Scientist: The target is UPF0102 protein SAMN05444166_5756: MNPIVRAALNRLLGSRGERHAARYLREQGFRILAKGYRTPLGEIDLIARDGDVLVFVEVKSRRQGQPAEAVTLEKQRRLTMAALQFLARHRLLENQQARFDVVAIVWPDDRKAPTVEHFRNAFEAVGRGQMFR

The starting nanobody, numbered sequentially along its chain, is: DVQLVESGGGLVQAGGSLRLSCAASGFTIIPFYMYWGRQAPGKGREWVSGIYGSGGLTAYASSVKGRFTISRDNAKNTLYLQMNNLKPEDTALYYCARAEVEPNRFSSYWGQGTQVTVSS

The predicted pose of the binder on its target:
């Protein structure tokens, strides 16, 4: 397989994954607030509301048969930084319920619909000073 | 007790510079997201700049980017905001804050603020 073609297919699969995750979350009653939120501190794939709770979502796409990958500590740190930026900029860093979710999109080898795995509270914010004890 | 004490505000002519300080006590600033906000008369609070992590990753509001610089002195446990090329629009009460991060809740601990007034 041509490496350039493989790279292009992986980028397309990631883009499809994010669109599919957004649709899934809407079907679950979430309200999507932002897609592809970028800051100098990091990037968040989707930001949504689940009622009064802000949900910062990492979307992971893989082909069926590939091993699932955990969100690395460095990625968790970057997601936390971007979430803090979002909350501060929008004056929500006063007292806001929020969590980090992972939505995994698993694409089958045929053209069947992908499966969705939704991991609520997949990790806690990284860098909490109150946890030094 | 946790305390944040801002200083360095004052009256300055447009185009001038000021350096704000935020002395922290009762905690160490390094592991926290620390930031500056401001509130102009008749307006809501506005985020200005933040600094996070031991590496000092920084971010700025578009209205101040290129003119303001956030920094910290870990030995003095102090956060700074260097403000250059000040404009009348920068007139506000400036306060520093520590982000409070709990498993399912984000909030802030605020200082009292220091007034910056930029005359034309």
């Amino acid at each position: 397989m041509n490496p350039i073609v493989r790279a292009a297919l992986n980028r397309l699969l990631g883009s499809r994954g994010e669109r599919h995750a957004a649709r899934y979350l809407r079907e679950q009653g979430f309200r999507i607030l932002a897609k592809g939120y970028r800051t100098p501190l990091g990037e968040i794939d989707l930001i949504a509301r689940d009622g009064d709770v802000l949900v910062f979502v990492e979307v992971k796409s893989r082909r069926q048969g590939q091993p699932a990958e955990a969100v690395t500590l460095e990625k968790q740190r970057r997601l936390t930084m971007a979430a803090l930026q979002f909350l501060a900029r929008h004056r929500l860093l006063e007292n806001q319920q929020a969590r980090f979710d992972v939505v995994a999109i698993v694409w089958p080898d045929d053209r069947k619909a992908p499966t969705v795995e939704h991991f609520r509270n997949a990790f806690e914010a990284v860098g909490r000073g109150q946890m030094f004890r | 007790d946790v305390q944040l004490v801002e200083s360095g505000g004052g009256l300055v002519q447009a185009g001038g510079s000021l350096r704000l300080s935020c002395a922290a006590s009762g905690f160490t600033i390094i592991p926290f997201y620390m930031y500056w906000g401001r509130q102009a008369p008749g307006k809501g609070r506005e985020w200005v700049s933040g600094i996070y992590g031991s590496g000092g990753l920084t971010a700025y509001a578009s209205s101040v980017k290129g003119r303001f610089t956030i920094s910290r002195d870990n030995a003095k446990n102090t956060l700074y905001l260097q403000m250059n090329n000040l404009k009348p629009e920068d007139t506000a009460l400036y306060y520093c804050a520590r982000a409070e991060v709990e498993p399912n809740r984000f909030s802030s601990y605020w200082g009292q603020g220091t007034q910056v007034t930029v005359s034309s």

Colleague: All structures and effects here come from comparing computed predictions, not from measurements.

Scientist: What does p.Phe32Met + p.Tyr33Ala + p.Phe106Met do to the binder?

Colleague: In CDR1, Phe32 grazes target Gly129 and Gln130, while Tyr33 contacts target Leu84 and hydrogen-bonds to Gln85. In CDR3, Phe106 nestles among target Leu84, Leu87, Leu93, Ala98, Phe100 and Ala125. Predicted binding is greatly reduced, and no reliable pose emerges. Removing three rings probably costs hydrophobic packing, but no single replacement can be blamed.

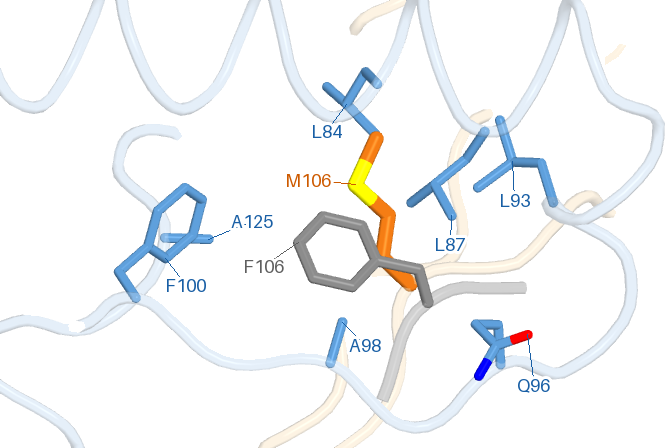
Binder p.Phe106Met near target Leu84, Leu87 and Leu93, with the old side chain gray, the new orange and target residues blue. The close-ups each come from a single predicted structure, whose polar contacts are dashed; the text counts only contacts that most of the models share.

Scientist: What about p.Tyr33Asn alone, changing the ring that meets target Leu84 and Gln85?

Colleague: The calculation strongly disfavors it and cannot place the binder with confidence. Asparagine can still form hydrogen bonds, so the missing ring is the likelier cause.

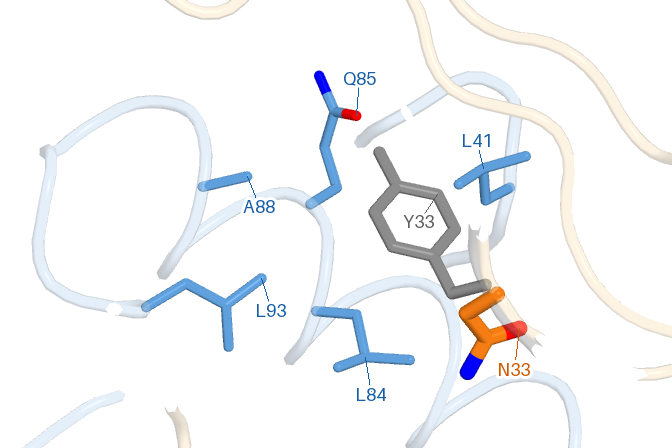
Binder p.Tyr33Asn near target Leu41, Leu84 and Gln85.

Scientist: In CDR3, Asn104 pairs backbone to backbone with target Ala98. How does p.Asn104Asp fare?

Colleague: The predicted effect is strongly negative, with no dependable pose. Aspartate has the same backbone and a similar shape, which suggests its charge is unwelcome here.

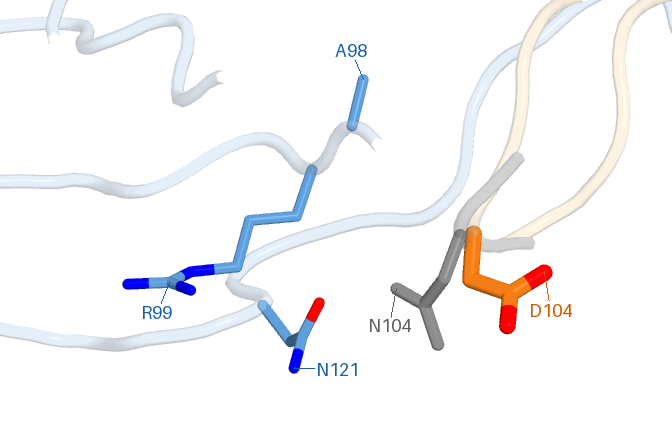
Binder p.Asn104Asp beside target Ala98, Arg99 and Asn121.

Scientist: And p.Ala99His, where CDR3 lightly brushes target Leu84 and Leu93?

Colleague: Predicted binding is sharply reduced. The pose is uncertain, but a bulky, polar ring may not fit against those leucines.

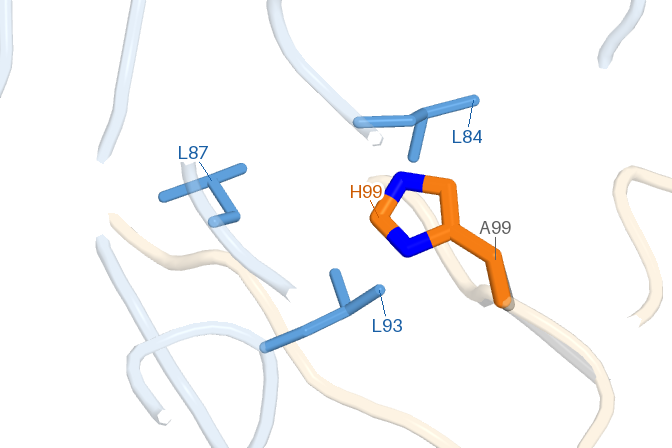
Binder p.Ala99His with target Leu84, Leu87 and Leu93.

Scientist: Pro31 in CDR1 rests on target Gly129. What happens with p.Pro31Asp?

Colleague: Predicted binding is essentially unchanged. The aspartate just reaches target Phe132, and binder Ala99 settles against target Leu84. Proline seems dispensable, but the replacement is not carried forward.

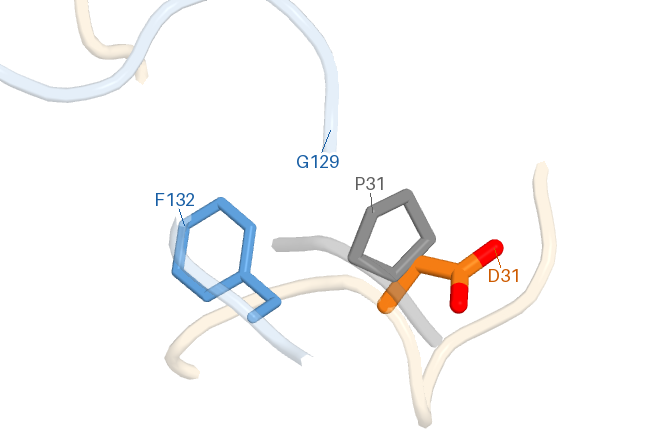
Binder p.Pro31Asp near target Gly129 and Phe132.

Scientist: What of p.Ala59Ser in CDR2, where alanine touches target Pro40?

Colleague: The predicted effect is neutral. Serine hydrogen-bonds to target Gln85, while binder Val101 loses contact with target Ala125, so gain and loss may cancel.

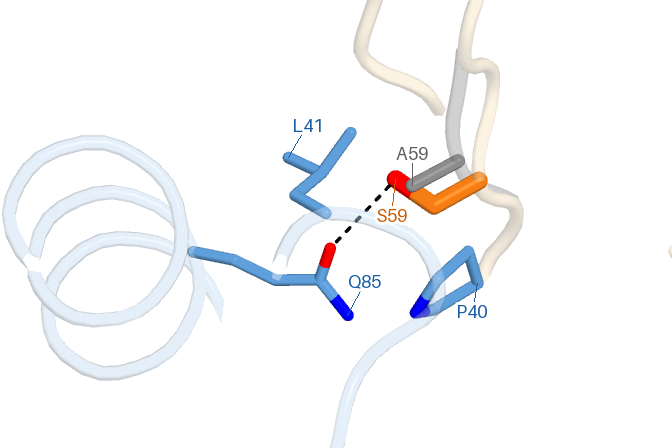
Binder p.Ala59Ser with target Pro40, Leu41 and Gln85.

Scientist: Binder Phe32 only skims target Gly129 and Gln130. How does p.Phe32Thr compare?

Colleague: It leaves predicted binding about the same. Threonine meets target Met131, but binder Arg45 loses its backbone hydrogen bond to target Arg91, and binder Val101 leaves target Ala125. This ring appears to contribute little.

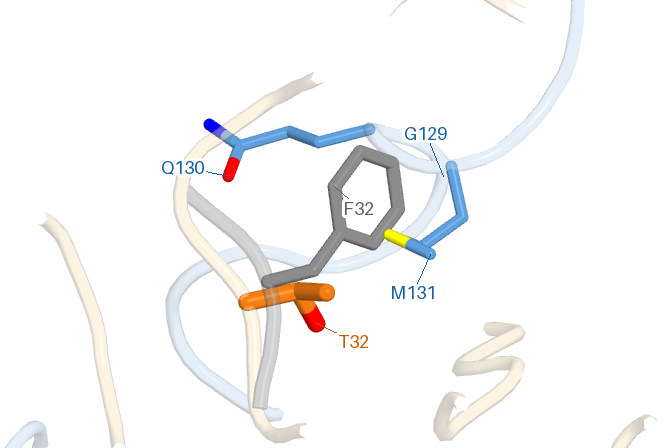
Binder p.Phe32Thr beside target Gly129, Gln130 and Met131.

Scientist: And p.Phe106Tyr, at the residue that sits among the target's leucines and pairs with its Gln96 backbone?

Colleague: Predicted binding is reduced, and no trustworthy pose remains. The added hydroxyl is probably costly to bury in such a nonpolar pocket.

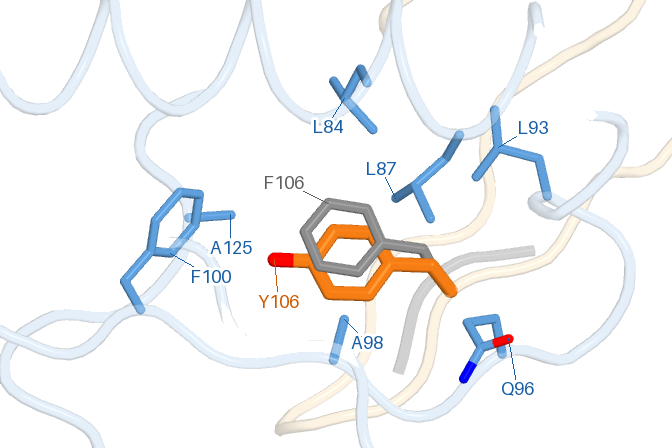
Binder p.Phe106Tyr among target Leu84, Leu87, Leu93 and Phe100.

Scientist: How about p.Pro31Lys + p.Tyr52Phe + p.Ser108Glu?

Colleague: Binder Pro31 contacts target Gly129, Tyr52 in CDR2 leans on target Met81, and Ser108 in CDR3 hydrogen-bonds to the target's Leu93 backbone through both backbone and side chain. This design is heavily disfavored by the calculation, and its placement is unclear. Glutamate cannot donate serine's side-chain hydrogen bond, though the three effects are not separated here.

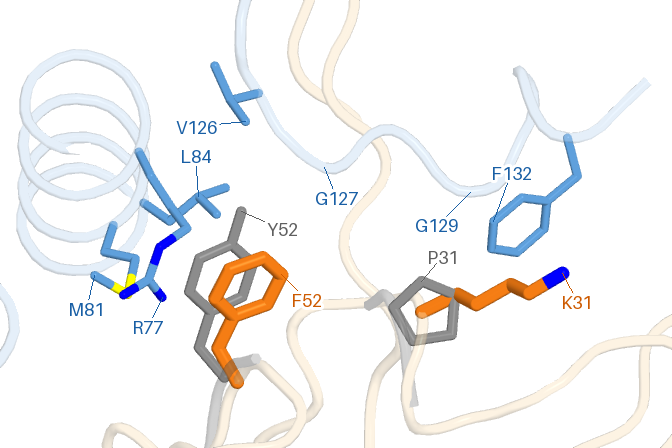
Binder p.Tyr52Phe + p.Pro31Lys near target Met81, Leu84 and Gly129.

Scientist: What does p.Phe32Leu + p.Pro103Leu + p.Arg105Glu give?

Colleague: Binder Phe32 grazes target Gly129 and Gln130. In CDR3, Pro103 lies against target Glu124, and Arg105 hydrogen-bonds to target Asn95. The predicted effect is large and negative, with no reliable contacts to inspect. Charge reversal is one possible cause among the three. The starting nanobody remains the best design so far.

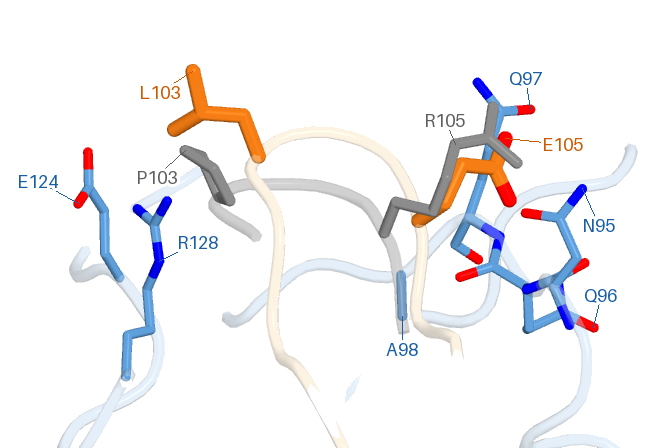
Binder p.Arg105Glu + p.Pro103Leu near target Asn95, Gln97 and Glu124.

Scientist: What about p.Tyr52Phe alone, at the contact with target Met81?

Colleague: Predicted binding is improved, making this the best design so far. Phenylalanine keeps target Met81 and adds Leu41, Leu84 and Phe132. Without the hydroxyl, the ring probably settles more easily into this hydrophobic patch. That also points to the other two replacements in the earlier triple containing it.

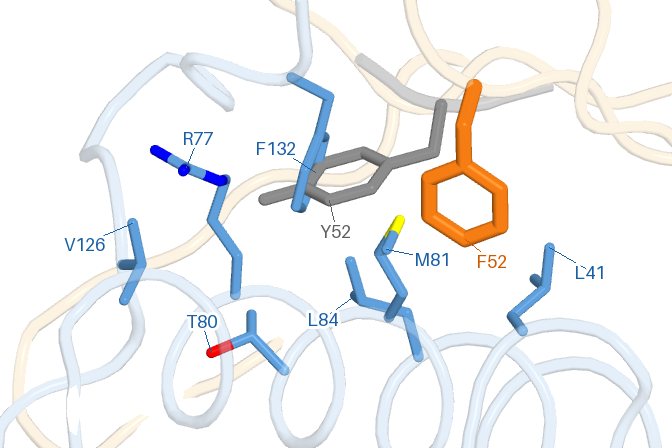
Binder p.Tyr52Phe among target Leu41, Met81, Leu84 and Phe132.

Scientist: With binder Phe52 kept, what does p.Pro103Leu do where proline touches target Glu124?

Colleague: There is no appreciable change in predicted binding. Leucine only brushes target Gln97. Binder Phe106 gains a backbone hydrogen bond with target Asn95, and binder Ser107 meets target Glu94. Binder Arg45 and Val101 lose their contacts with target Arg91 and Leu84 respectively, perhaps offsetting this.

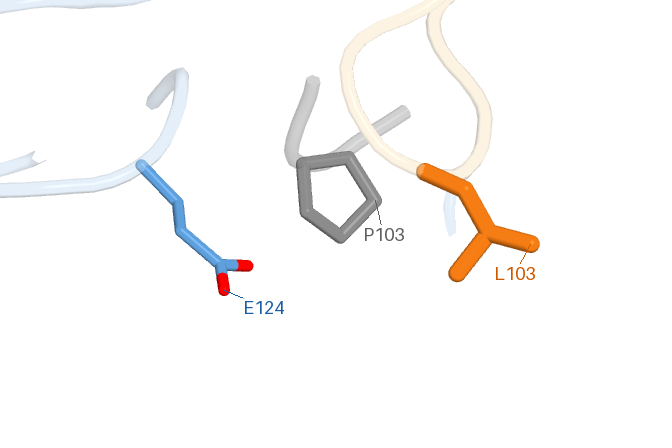
Binder p.Pro103Leu beside target Glu124.

Scientist: And p.Pro31Phe + p.Phe52Tyr + p.Val101Thr?

Colleague: Binder Pro31 here touches target Gly129 and pairs with the Met131 backbone. Binder Phe52 occupies its hydrophobic patch, and Val101 in CDR3 contacts target Leu84 and Ala125. Predicted binding is greatly reduced. The new Phe31 meets target Phe132, and Thr101 keeps valine's contacts while bonding to the target's Arg128 backbone. Binder Tyr52 trades target Leu84 and Phe132 for Met131, and binder Leu57 leaves target Met81. The restored hydroxyl plausibly contributes, though it may not explain the whole drop.

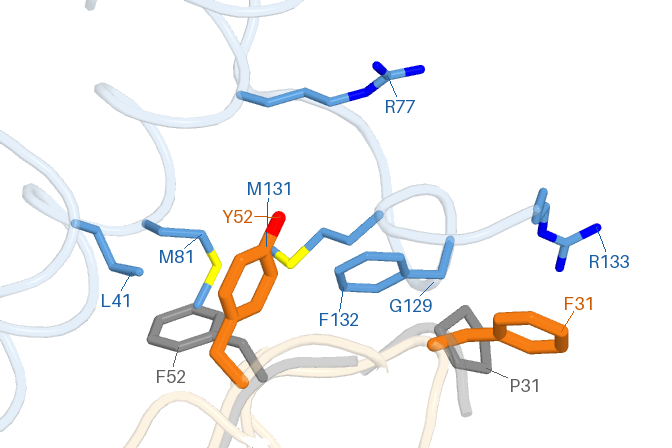
Binder p.Phe52Tyr + p.Pro31Phe near target Leu41, Met81, Met131 and Phe132.

Scientist: How does p.Pro103Asn fare, again at the contact with target Glu124?

Colleague: It is favored by the calculation and joins Phe52 in the best design so far. Asparagine hardly reaches target Gln97, but binder Arg105 now lies against that residue, and binder Phe106 pairs with the target's Asn95 backbone. Binder Arg45 loses its salt bridge to target Glu94, and binder Val101 leaves target Leu84. Leucine gives the same backbone bond without benefit, so the contacts do not fully explain this. A polar residue may simply suit this loop position.

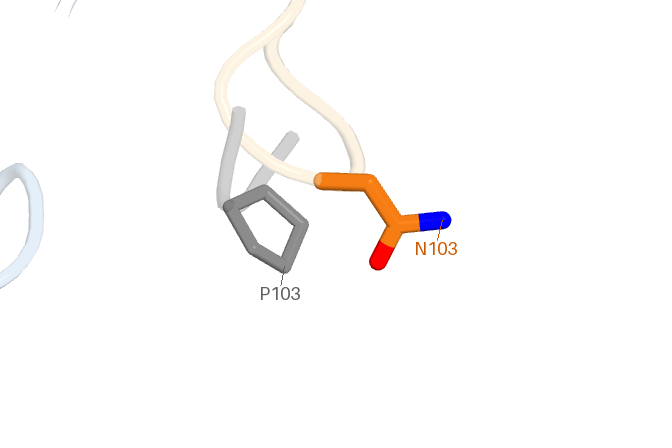
Binder p.Pro103Asn, with no target residue close enough to draw.

Scientist: In this background, what does p.Pro31Asp do at the contact with target Gly129?

Colleague: Predicted binding is about unchanged, so proline stays. Aspartate lies against target Arg128 and forms a salt bridge with it, which may only repay the cost of stripping water from the charges.

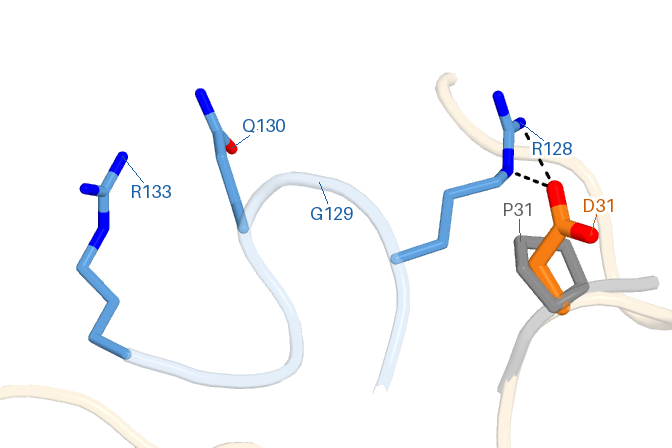
Binder p.Pro31Asp near target Arg128, Gly129 and Gln130.

Scientist: What about p.Phe32Gln + p.Tyr33Leu + p.Glu100Leu?

Colleague: Binder Phe32 now rests on target Gly129 and Gln130, and binder Tyr33 on target Leu84, while Glu100 in CDR3 has no consistent partner. The calculation strongly disfavors this design. The new Gln32 bonds to the target's Gln130 backbone and touches Met131, Leu33 meets target Met81 and Leu84, and Leu100 stays unengaged. Binder Val101 gains target Phe132, but framework Trp110 loses its hydrogen bond to target Glu94. Losing the ring at position 33 again is a plausible cause, although not an isolated one.

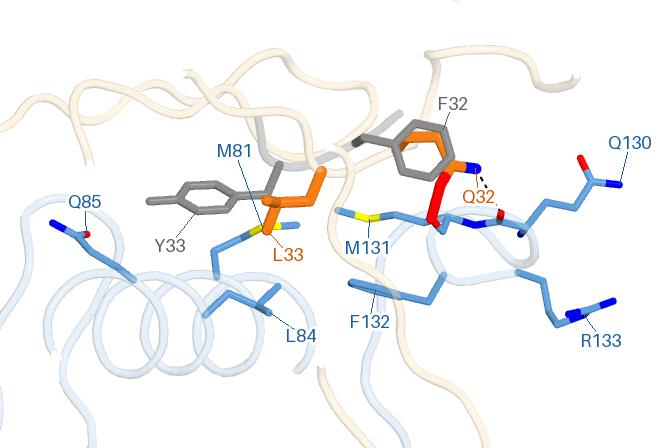
Binder p.Phe32Gln + p.Tyr33Leu near target Met81, Leu84, Gln130 and Met131.

Scientist: And p.Phe32Tyr + p.Tyr33Phe + p.Leu57Glu?

Colleague: The two rings start with those same contacts, and Leu57 in CDR2 touches target Leu41 and Met81. The predicted effect is positive, and all three replacements are kept. Binder Tyr32 only grazes target Gly129 and Phe132, while Phe33 spans target Leu84 and Leu93. Glu57 retains leucine's contacts and adds a salt bridge to target Arg77. Either the ring packing or the charge pair could help, but the credit cannot be divided.

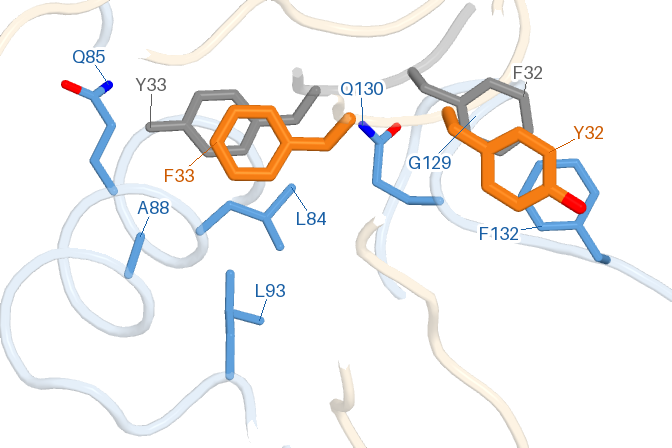
Binder p.Tyr33Phe + p.Phe32Tyr near target Leu84, Leu93, Gly129 and Phe132.

Scientist: Which design is best overall?

Colleague: The one carrying p.Phe32Tyr + p.Tyr33Phe + p.Tyr52Phe + p.Leu57Glu + p.Pro103Asn. Its predicted binding is greatly improved over the start, and its interface is modelled with confidence. Its sequence is: DVQLVESGGGLVQAGGSLRLSCAASGFTIIPYFMYWGRQAPGKGREWVSGIFGSGGETAYASSVKGRFTISRDNAKNTLYLQMNNLKPEDTALYYCARAEVENNRFSSYWGQGTQVTVSS

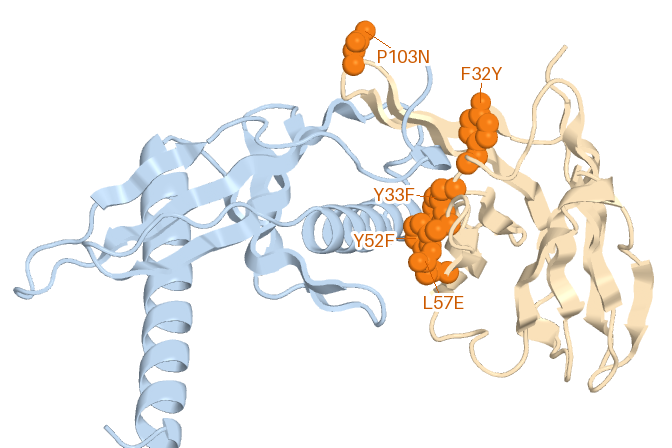
The whole complex, with the target pale blue, the binder pale orange and side chains that differ from the start as orange spheres.

Scientist: So what does this target want from a binder?

Colleague: The predictions favor aromatic rings on the hydrophobic surface around target Met81, Leu84 and Leu93: phenylalanine at binder positions 52 and 106, and phenylalanine or tyrosine at 33. Binder Tyr35 and Trp47 extend that packing, while Asn104, Phe106 and Ser108 hold CDR3 against the target's backbone through hydrogen bonds. Asparagine is favored at binder position 103, and glutamate at 57, facing target Arg77, belongs to a favored combination. The single replacements at binder positions 31, 32 and 59 make little predicted difference, even when they add a polar bond.

The calculations argue against removing the binder's ring at 33, placing a hydroxyl on the rings at 52 or 106, enlarging Ala99 to histidine, or putting a negative charge at 104.